Student: The site on this Rhodobacterales methyltransferase family protein mixes exposed hydrophobic side chains with charges of both signs. How can a nanobody cover it without paying too much to strip water from those charges?

Target: MMATDTTPSRRATPDDVIATYDAVGPEWAKARDRRLIERRWVDRMLAAAPRNGGRRRVLDLGCGSGAPIAQYVADRGAEVTGVDASRVMLGLFQKNLPRARAFHHDMRGLRLSEKFDAILAWDSFFHLSGPDQQSMFPTFAEHAAPGCALMFTSGPSAGTAIGDVAGKPIFHESLSPKTYKGLLEMHGFKPLAFIPEDPDCGMHSVWLARFDGLPREEGPKPANKG

Starting nanobody: EVQLVESGGGLVQPGGSLRLSCAASGRIGSVLIQAWYRQAPGKGRELVAGMIVERIILYADSVKGRFTISRDNAKNTLYLQMNSLRPEDTAVYYCVARWPNKDGIEPLDDKRKNYWGQGTLVTVSS

The two are predicted to dock like this:
């Protein structure tokens, strides 16, 4: 029997994501696992991030409720700035982290006019379409202080999928690992780690990179500039 | 040894066109990354256009719709077609490339070289 492409779950698009989180965000936040399975990765990010004037400034893109990840980051003494396009989710964030900065913004086209020591996009970035993901790399670089750690989750390989948030379908897309590596490198990030489907982190696929600035000259010395 | 040689720069009036070429020697086969960067006087180097695994093409916002990146694999040459040129496009244009490792293994934490050309000057002036 041939399955058709008309199943209800196929109808989740990138455009549905904000409304879906607005509708089910509190229910999803209540149900979320609070064991902080992400701790080892968050610690790696913080260890890779520079200290600029004794500060550790962390930008959390698609910050959601801020529990448990942003709370942990703040508990480690970092200055957290949360960005989320869902007013519902950001309301929960402000309740959970009343001392953190919170901005109601789409991460696409974000311009805060400041630099961060770490940028985090955990279970948020992969809701963007492939083209929108590509467009985020200049945004990451514009908000990166020298040595900034960038950490985001993706799928293990290229493709689209329909996920679930509190019983509702939700869009996922991943670019290939080679494409993410190229995007990172072209925008001044050096990949430090990628573990696809990490069994110690709930089968998350996690990228960690460091902002080194534009690609360095490491081959034969170029001819004199004319 | 890999060498990249840019050509096609020059003086052109606003609204004009130029085609830059970046010929590679010393290595044949699919590239991992190829890109054009530019550096205007007194400014930092910036990405203009890039190509990843010959499939994903990226443009800086300032050049979208005016510039086109392309590659001729038989000639091992990367091109940048620049149309509707503006004075702010005045810069030295550099190509950069990275090939996969010779043995085909691509470690994530890799320290492989990016190869840069010498640059070609583009001046857009009345």
């Amino acid at each position: 029997m041939m399955a058709t492409d008309t199943t209800p779950s196929r109808r989740a698009t990138p455009d549905d994501v904000i409304a879906t989180y607005d509708a089910v965000g509190p229910e999803w936040a209540k149900a979320r696992d609070r064991r902080l399975i992400e701790r080892r990765w968050v610690d790696r990010m913080l260890a890779a991030a520079p200290r600029n004037g004794g500060r550790r400034r962390v930008l959390d893109l698609g910050c959601g409720s801020g529990a448990p990840i942003a709370q942990y980051v703040a508990d480690r003494g970092a200055e957290v700035t949360g960005v989320d396009a869902s007013r519902v989710m950001l309301g929960l964030f402000q309740k959970n982290l009343p001392r953190a900065r919170a901005f109601h913004h789409d991460m696409r086209g974000l311009r805060l006019s400041e630099k961060f020591d770490a940028i985090l996009a955990w279970d948020s970035f992969f809701h963007l379409s492939g083209p929108d993901q590509q467009s985020m790399f200049p945004t990451f670089a514009e908000h990166a202080a020298p040595g900034c750690a960038l950490m985001f989750t993706s799928g293990p390989s290229a493709g689209t999928a329909i996920g679930d948030v509190a019983g509702k379908p939700i869009f996922h897309e991943s670019l290939s690992p080679k494409t993410y590596k190229g995007l990172l490198e072209m925008h001044g990030f050096k990949p430090l780690a990628f573990i696809p489907e990490d069994p110690d982190c709930g089968m998350h696929s996690v990228w960690l990179a460091r902002f080194d600035g534009l690609p360095r000259e490491e081959g034969p010395k170029p001819a004199n500039k004319g | 040894e890999v060498q990249l040689v840019e050509s096609g720069g020059g003086l052109v009036q606003p609204g004009g066109s130029l085609r830059l070429s970046c010929a590679a020697s010393g290595r044949i086969g699919s590239v991992l990354i190829q890109a054009w960067y530019r550096q205007a006087p007194g400014k930092g180097r910036e990405l203009v256009a890039g190509m990843i695994v010959e499939r994903i093409i990226l443009y800086a916002d300032s050049v979208k719709g005016r510039f086109t990146i392309s590659r001729d694999n038989a000639k091992n040459t990367l091109y940048l077609q620049m149309n509707s040129l503006r004075p702010e496009d005045t810069a030295v244009y550099y190509c950069v490339a990275r090939w996969p490792n010779k043995d085909g293994i691509e470690p994530l934490d890799d320290k492989r070289k990016n190869y840069w050309g010498q640059g070609t000057l583009v001046t857009v002036s009345s």

Tutor: We can compare variants, each built on the best design so far, called the reference. All structures and binding effects here are computed, not measured. Numbering runs sequentially along each chain, not by an antibody scheme.

Student: The first step is L58I/N114W. The nanobody's L58, in CDR2, rests on target Q134 and L183, while N114, in CDR3, only grazes target P215, R216 and E218. What happens?

Tutor: Computed binding goes up, and this becomes the reference. I58 lies against target L183 and M186, and W114 against E185 and P215. Better nonpolar coverage is a plausible reason, though either edit could be responsible.

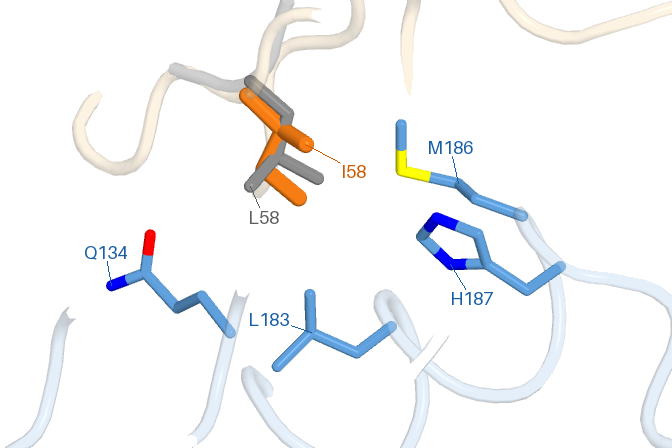
L58I beside target Q134, L183, M186 and H187, with the old side chain gray, the new one orange and target residues blue. Throughout, dashed lines are the polar contacts of just the one model drawn; the text follows the consensus of the predictions, so the two can differ.

Student: What about G50I/M51V? Both CDR2 residues just brush target M186.

Tutor: The variant is predicted to bind far worse, with no reliable placement, so the reference stays. Position 50 may lack room for a side chain, but M51V could also contribute.

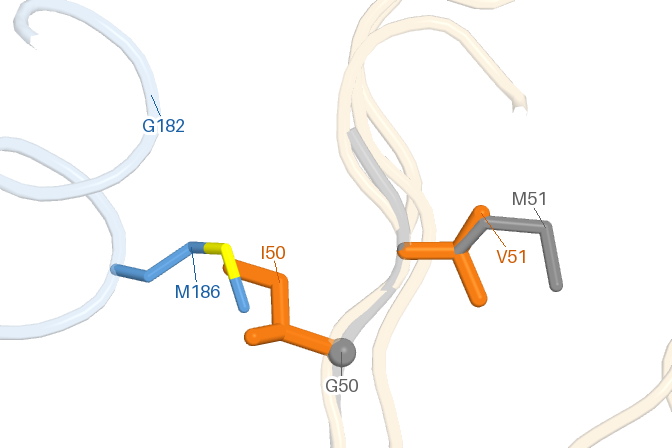
G50I/M51V laid onto the reference pose, near target G182 and M186.

Student: Next is R55E/I57D/R98K/W114N. In CDR2, R55 has no lasting contact and I57 skims target Q134. In CDR3, R98 pairs with target E185 but sits near the positive K181, and W114 covers E185 and P215.

Tutor: This set is computed to be favorable and is carried forward. In a shifted pose, E55 hydrogen-bonds to target S176 and T179 and leans on K178. K98 keeps the E185 salt bridge and adds a hydrogen bond to that residue's backbone. D57 and N114 touch little. An acid probably suits those two hydroxyls and the nearby lysine, although this step isolates no edit.

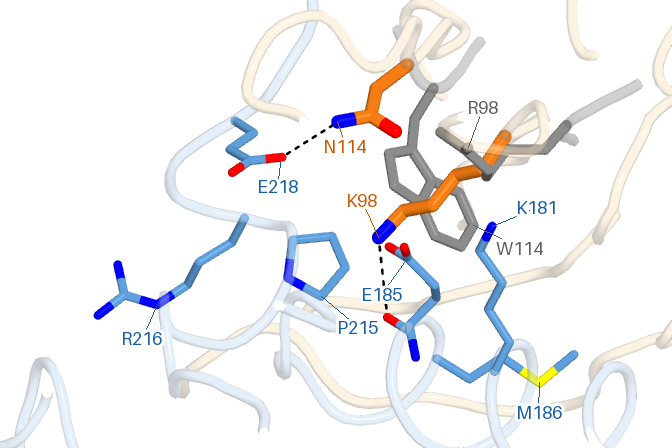
R98K/W114N among target K181, E185, M186, P215, R216 and E218.

Student: And I33Q/I58L? I33, in CDR1, sits on target G182 and M186, and I58 on L183 and M186.

Tutor: Computed binding drops sharply, no dependable pose emerges, and neither edit is kept. The starting design docks with L58, so suspicion falls on placing a polar glutamine against a nonpolar patch.

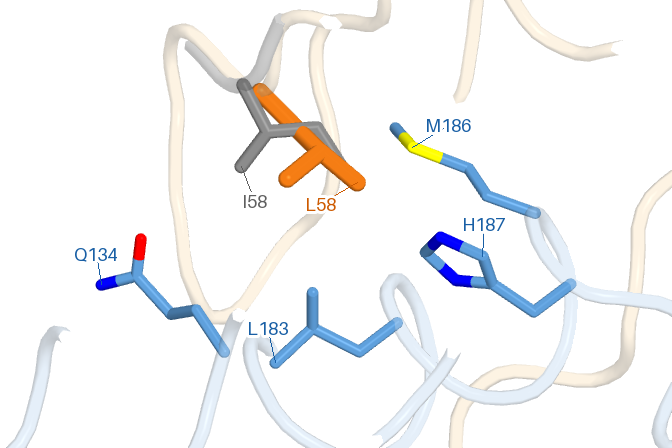
I58L overlaid on the reference pose, by target Q134, L183, M186 and H187.

Student: How does L32W/N114Y fare? L32, in CDR1, touches target K178 and K181, while N114 hardly reaches E218.

Tutor: It is predicted to bind better and becomes the reference. The pose shifts, with W32 spanning target K178, K181 and E185, and Y114 hydrogen-bonding to E185 and resting on P215. Broad rings may suit these surfaces, since they can lie along the carbon stems of charged side chains while leaving the tips in water.

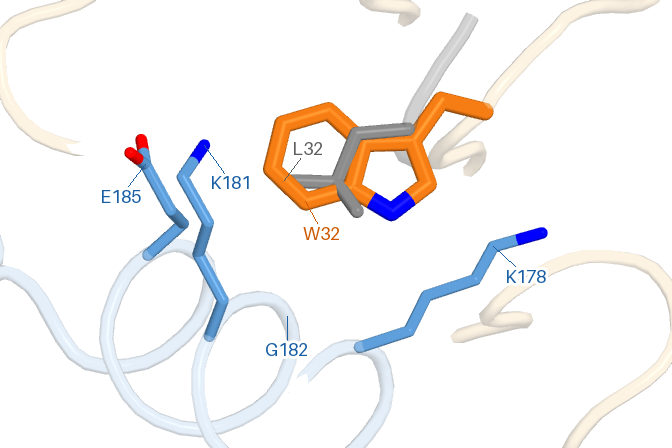
L32W with target K178, K181, G182 and E185.

Student: Now take E55R/L108I/K113Y/Y114N. E55 bonds to target S176 and T179. In CDR3, L108 contacts target L192 and A193, K113 contacts E218, and Y114 meets E185 and P215.

Tutor: Together they are computed to be strongly unfavorable and are set aside. There is no trustworthy pose to inspect, but undoing E55 and Y114 plausibly costs their contacts and puts a positive charge near target K178.

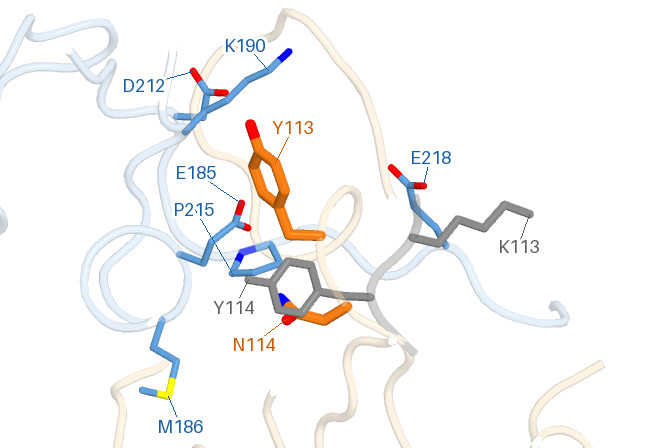
K113Y/Y114N laid onto the reference pose, near target E185, M186, K190, D212, P215 and E218.

Student: What of G50Y/P107Q? G50 grazes target M186, and P107, in CDR3, grazes K181.

Tutor: Computed binding goes far down, so the reference holds. The nanobody is modelled in a different pose, with Y50 at target P156, P196 and E197, and Q107 at target R10 and I162. Crowding at position 50 would fit both substitutions there, though neither comes alone.

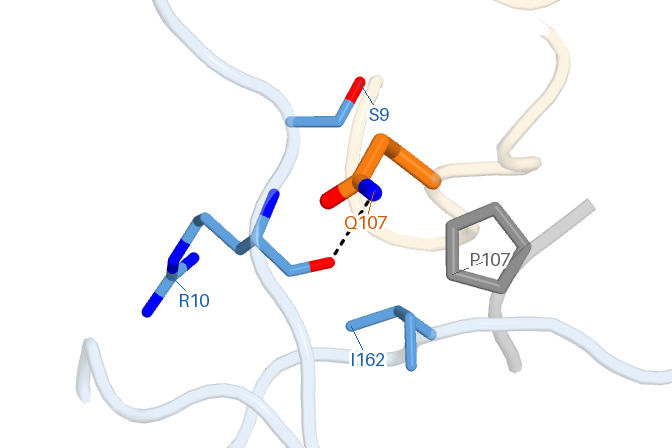
P107Q near target S9, R10 and I162, with the old binder laid onto the new pose.

Student: Y114F removes the hydroxyl from a residue that hydrogen-bonds to target E185 and rests on P215. Which way does it go?

Tutor: Phenylalanine is predicted to bind better, and it stays. Its ring meets both target residues without the hydrogen bond. Perhaps that bond does not repay the cost of taking the hydroxyl out of water.

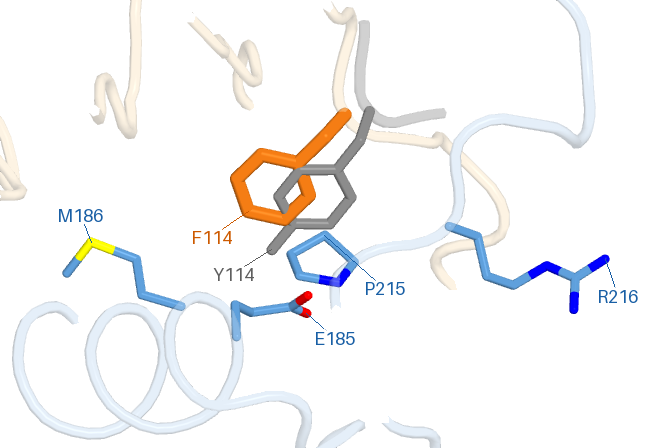
Y114F beside target E185, M186, P215 and R216.

Student: And L108Y, where the leucine lies on target L192 and A193?

Tutor: Computed binding is about the same, so leucine remains. Y108 reaches target K181, P191, A193 and F194, but the wider contact brings no clear gain.

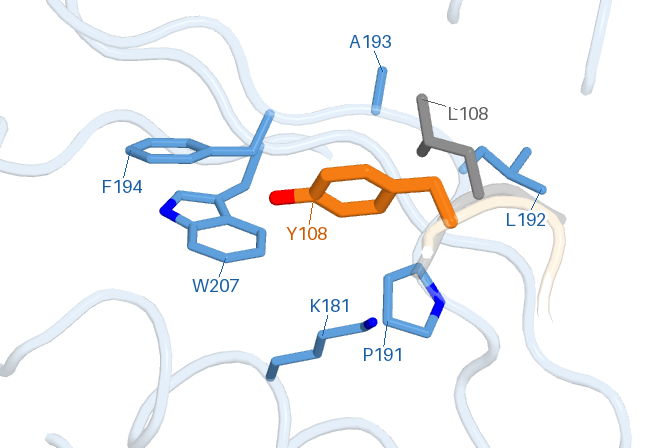
L108Y with target K181, P191, L192, A193, F194 and W207.

Student: How about L108W, replacing that same leucine?

Tutor: Again the prediction hardly moves, and the reference is unchanged. W108 sits on target P191 and L192. This strand seems to accept several large side chains without rewarding extra bulk.

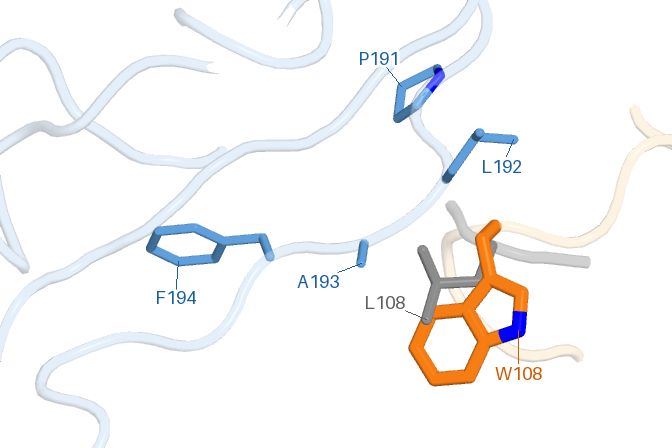
L108W with target P191, L192, A193 and F194.

Student: The next step is R27I/E55K/I56Y/P107E. R27, in CDR1, touches target N224, and E55 engages S176, T179 and K178. I56 lies on target Q134, T179 and L183, and P107 on P191.

Tutor: This variant is predicted to bind much worse and is dropped. The pose shifts, I27 and K55 make no stable contact, Y56 loses target L183, and E107 only skims K181. The nanobody's I33 also leaves target M186. Charge reversal at 55 is a likely contributor, though the other edits cloud the picture.

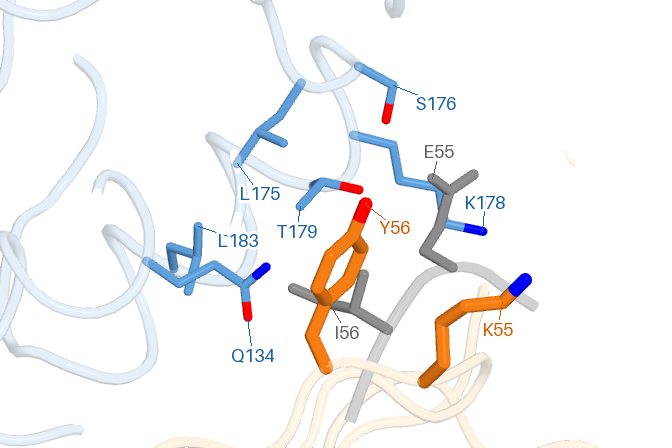
E55K/I56Y among target Q134, L175, S176, K178, T179 and L183.

Student: Consider W32Q/I56V/K111I/Y115M. W32 covers target K178, K181, G182 and E185, and I56 covers Q134, T179 and L183. In CDR3, K111 brushes target P220 and Y115 rests on P222.

Tutor: Computed binding falls steeply, with no convincing pose, and the reference stands. Shrinking residues 32 and 56 may remove important packing against the helix, but the four effects cannot be separated.

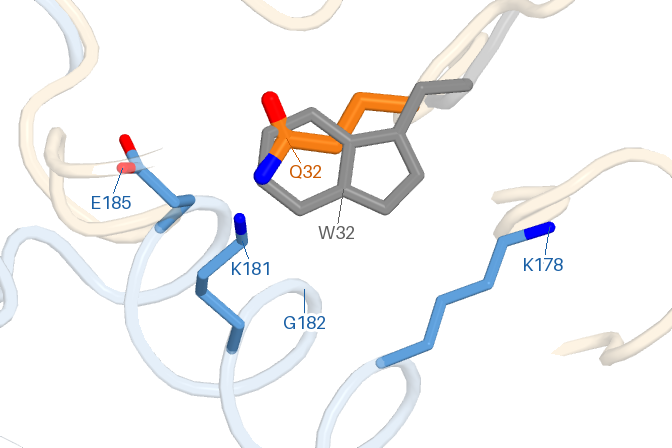
W32Q overlaid on the reference pose, by target K178, K181, G182 and E185.

Student: What about R27K/I52L? R27 touches target N224, and I52, in CDR2, contacts K178, T179, G182 and M186.

Tutor: The pair is computed to be unfavorable and is not kept. K27 has no steady partner, L52 trades target K178 for L183, and in the shifted pose I33 loses target E185 and M186. Isoleucine's branching may fit this helix better, although the edit at 27 could matter too.

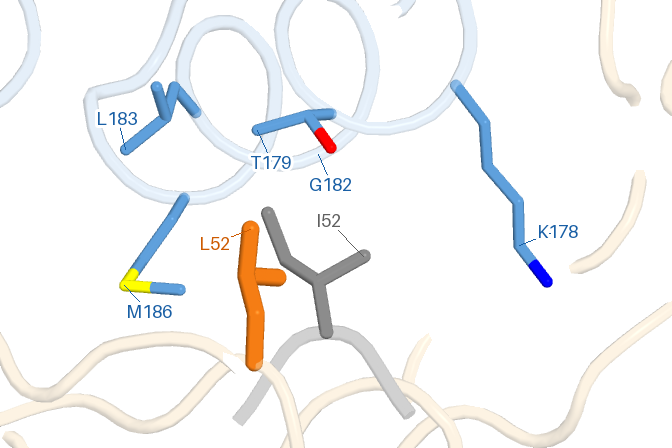
I52L with target K178, T179, G182, L183 and M186.

Student: And K111N, at the lysine that brushes target P220?

Tutor: Computed binding rises, giving a new reference. N111 hydrogen-bonds to target K190, and the pose shifts so that the nanobody's E106 engages target K178 and K181. A neutral amide probably sits more easily near K190 than another lysine would.

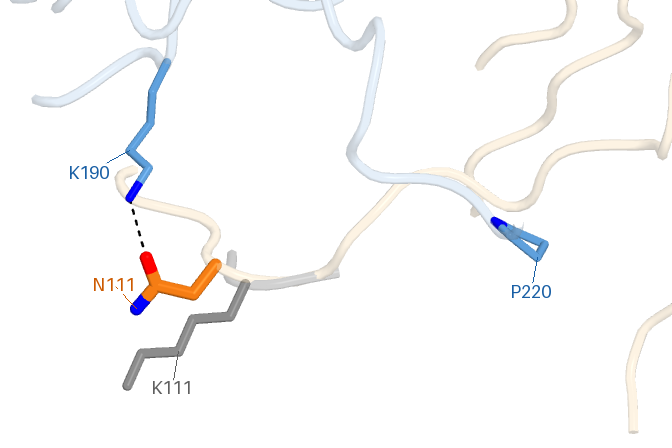
K111N with target K190 and P220.

Student: What does K98R do? K98 forms a salt bridge with target E185.

Tutor: Arginine is predicted to bind worse, so lysine stays. The salt bridge survives, but I33 loses target G182 and E185, among other contact changes. The bulkier guanidinium group may disturb neighboring packing despite carrying the same charge.

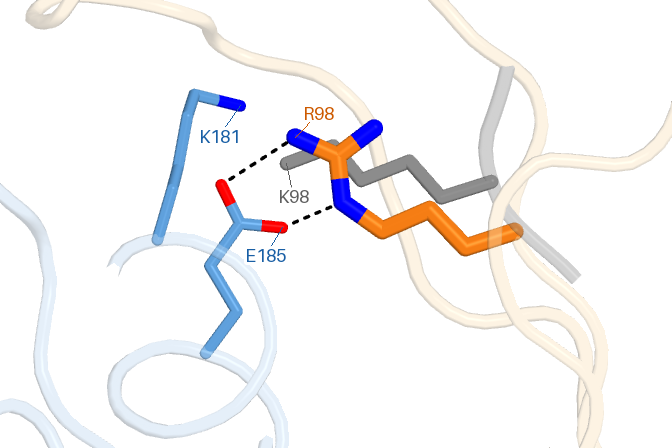
K98R with target K181 and E185.

Student: Which design ranks highest overall?

Tutor: The one carrying L32W/R55E/I57D/L58I/R98K/K111N/N114F. It is predicted to bind far better than the start, with a confidently modelled interface.

Its sequence: EVQLVESGGGLVQPGGSLRLSCAASGRIGSVWIQAWYRQAPGKGRELVAGMIVEEIDIYADSVKGRFTISRDNAKNTLYLQMNSLRPEDTAVYYCVAKWPNKDGIEPLDDNRKFYWGQGTLVTVSS

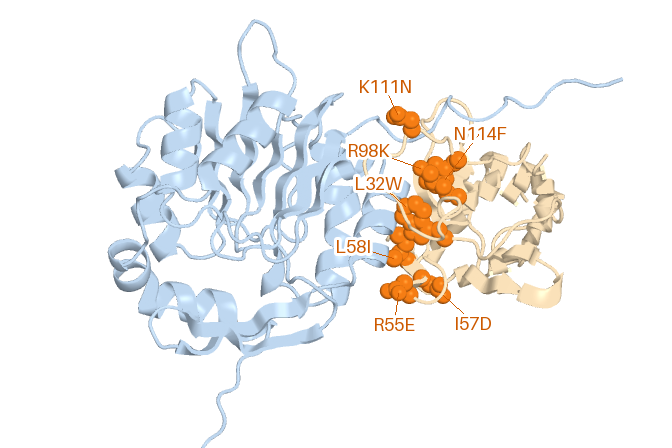
The whole final complex, with the target pale blue, the binder pale orange and side chains that differ from the start as orange spheres.

Student: So what does this target want from a binder?

Tutor: The predictions favor a hydrophobic center, with nanobody I33, I52, I56 and I58 covering the target helix around G182, L183 and M186. Beside it, they favor aromatic rings at 32 and 114 along the target's charged side chains, with phenylalanine ahead of tyrosine at 114. Polar partners complete the rim: E55 for target S176 and T179, lysine rather than arginine at 98 for target E185, and D109 and N111 for target K190. Leucine is enough at 108.

They disfavor variants with bulk at 50, glutamine at 32 or 33, leucine at 52 or a positive charge at 55, though each of those warnings rests on edits made in combination.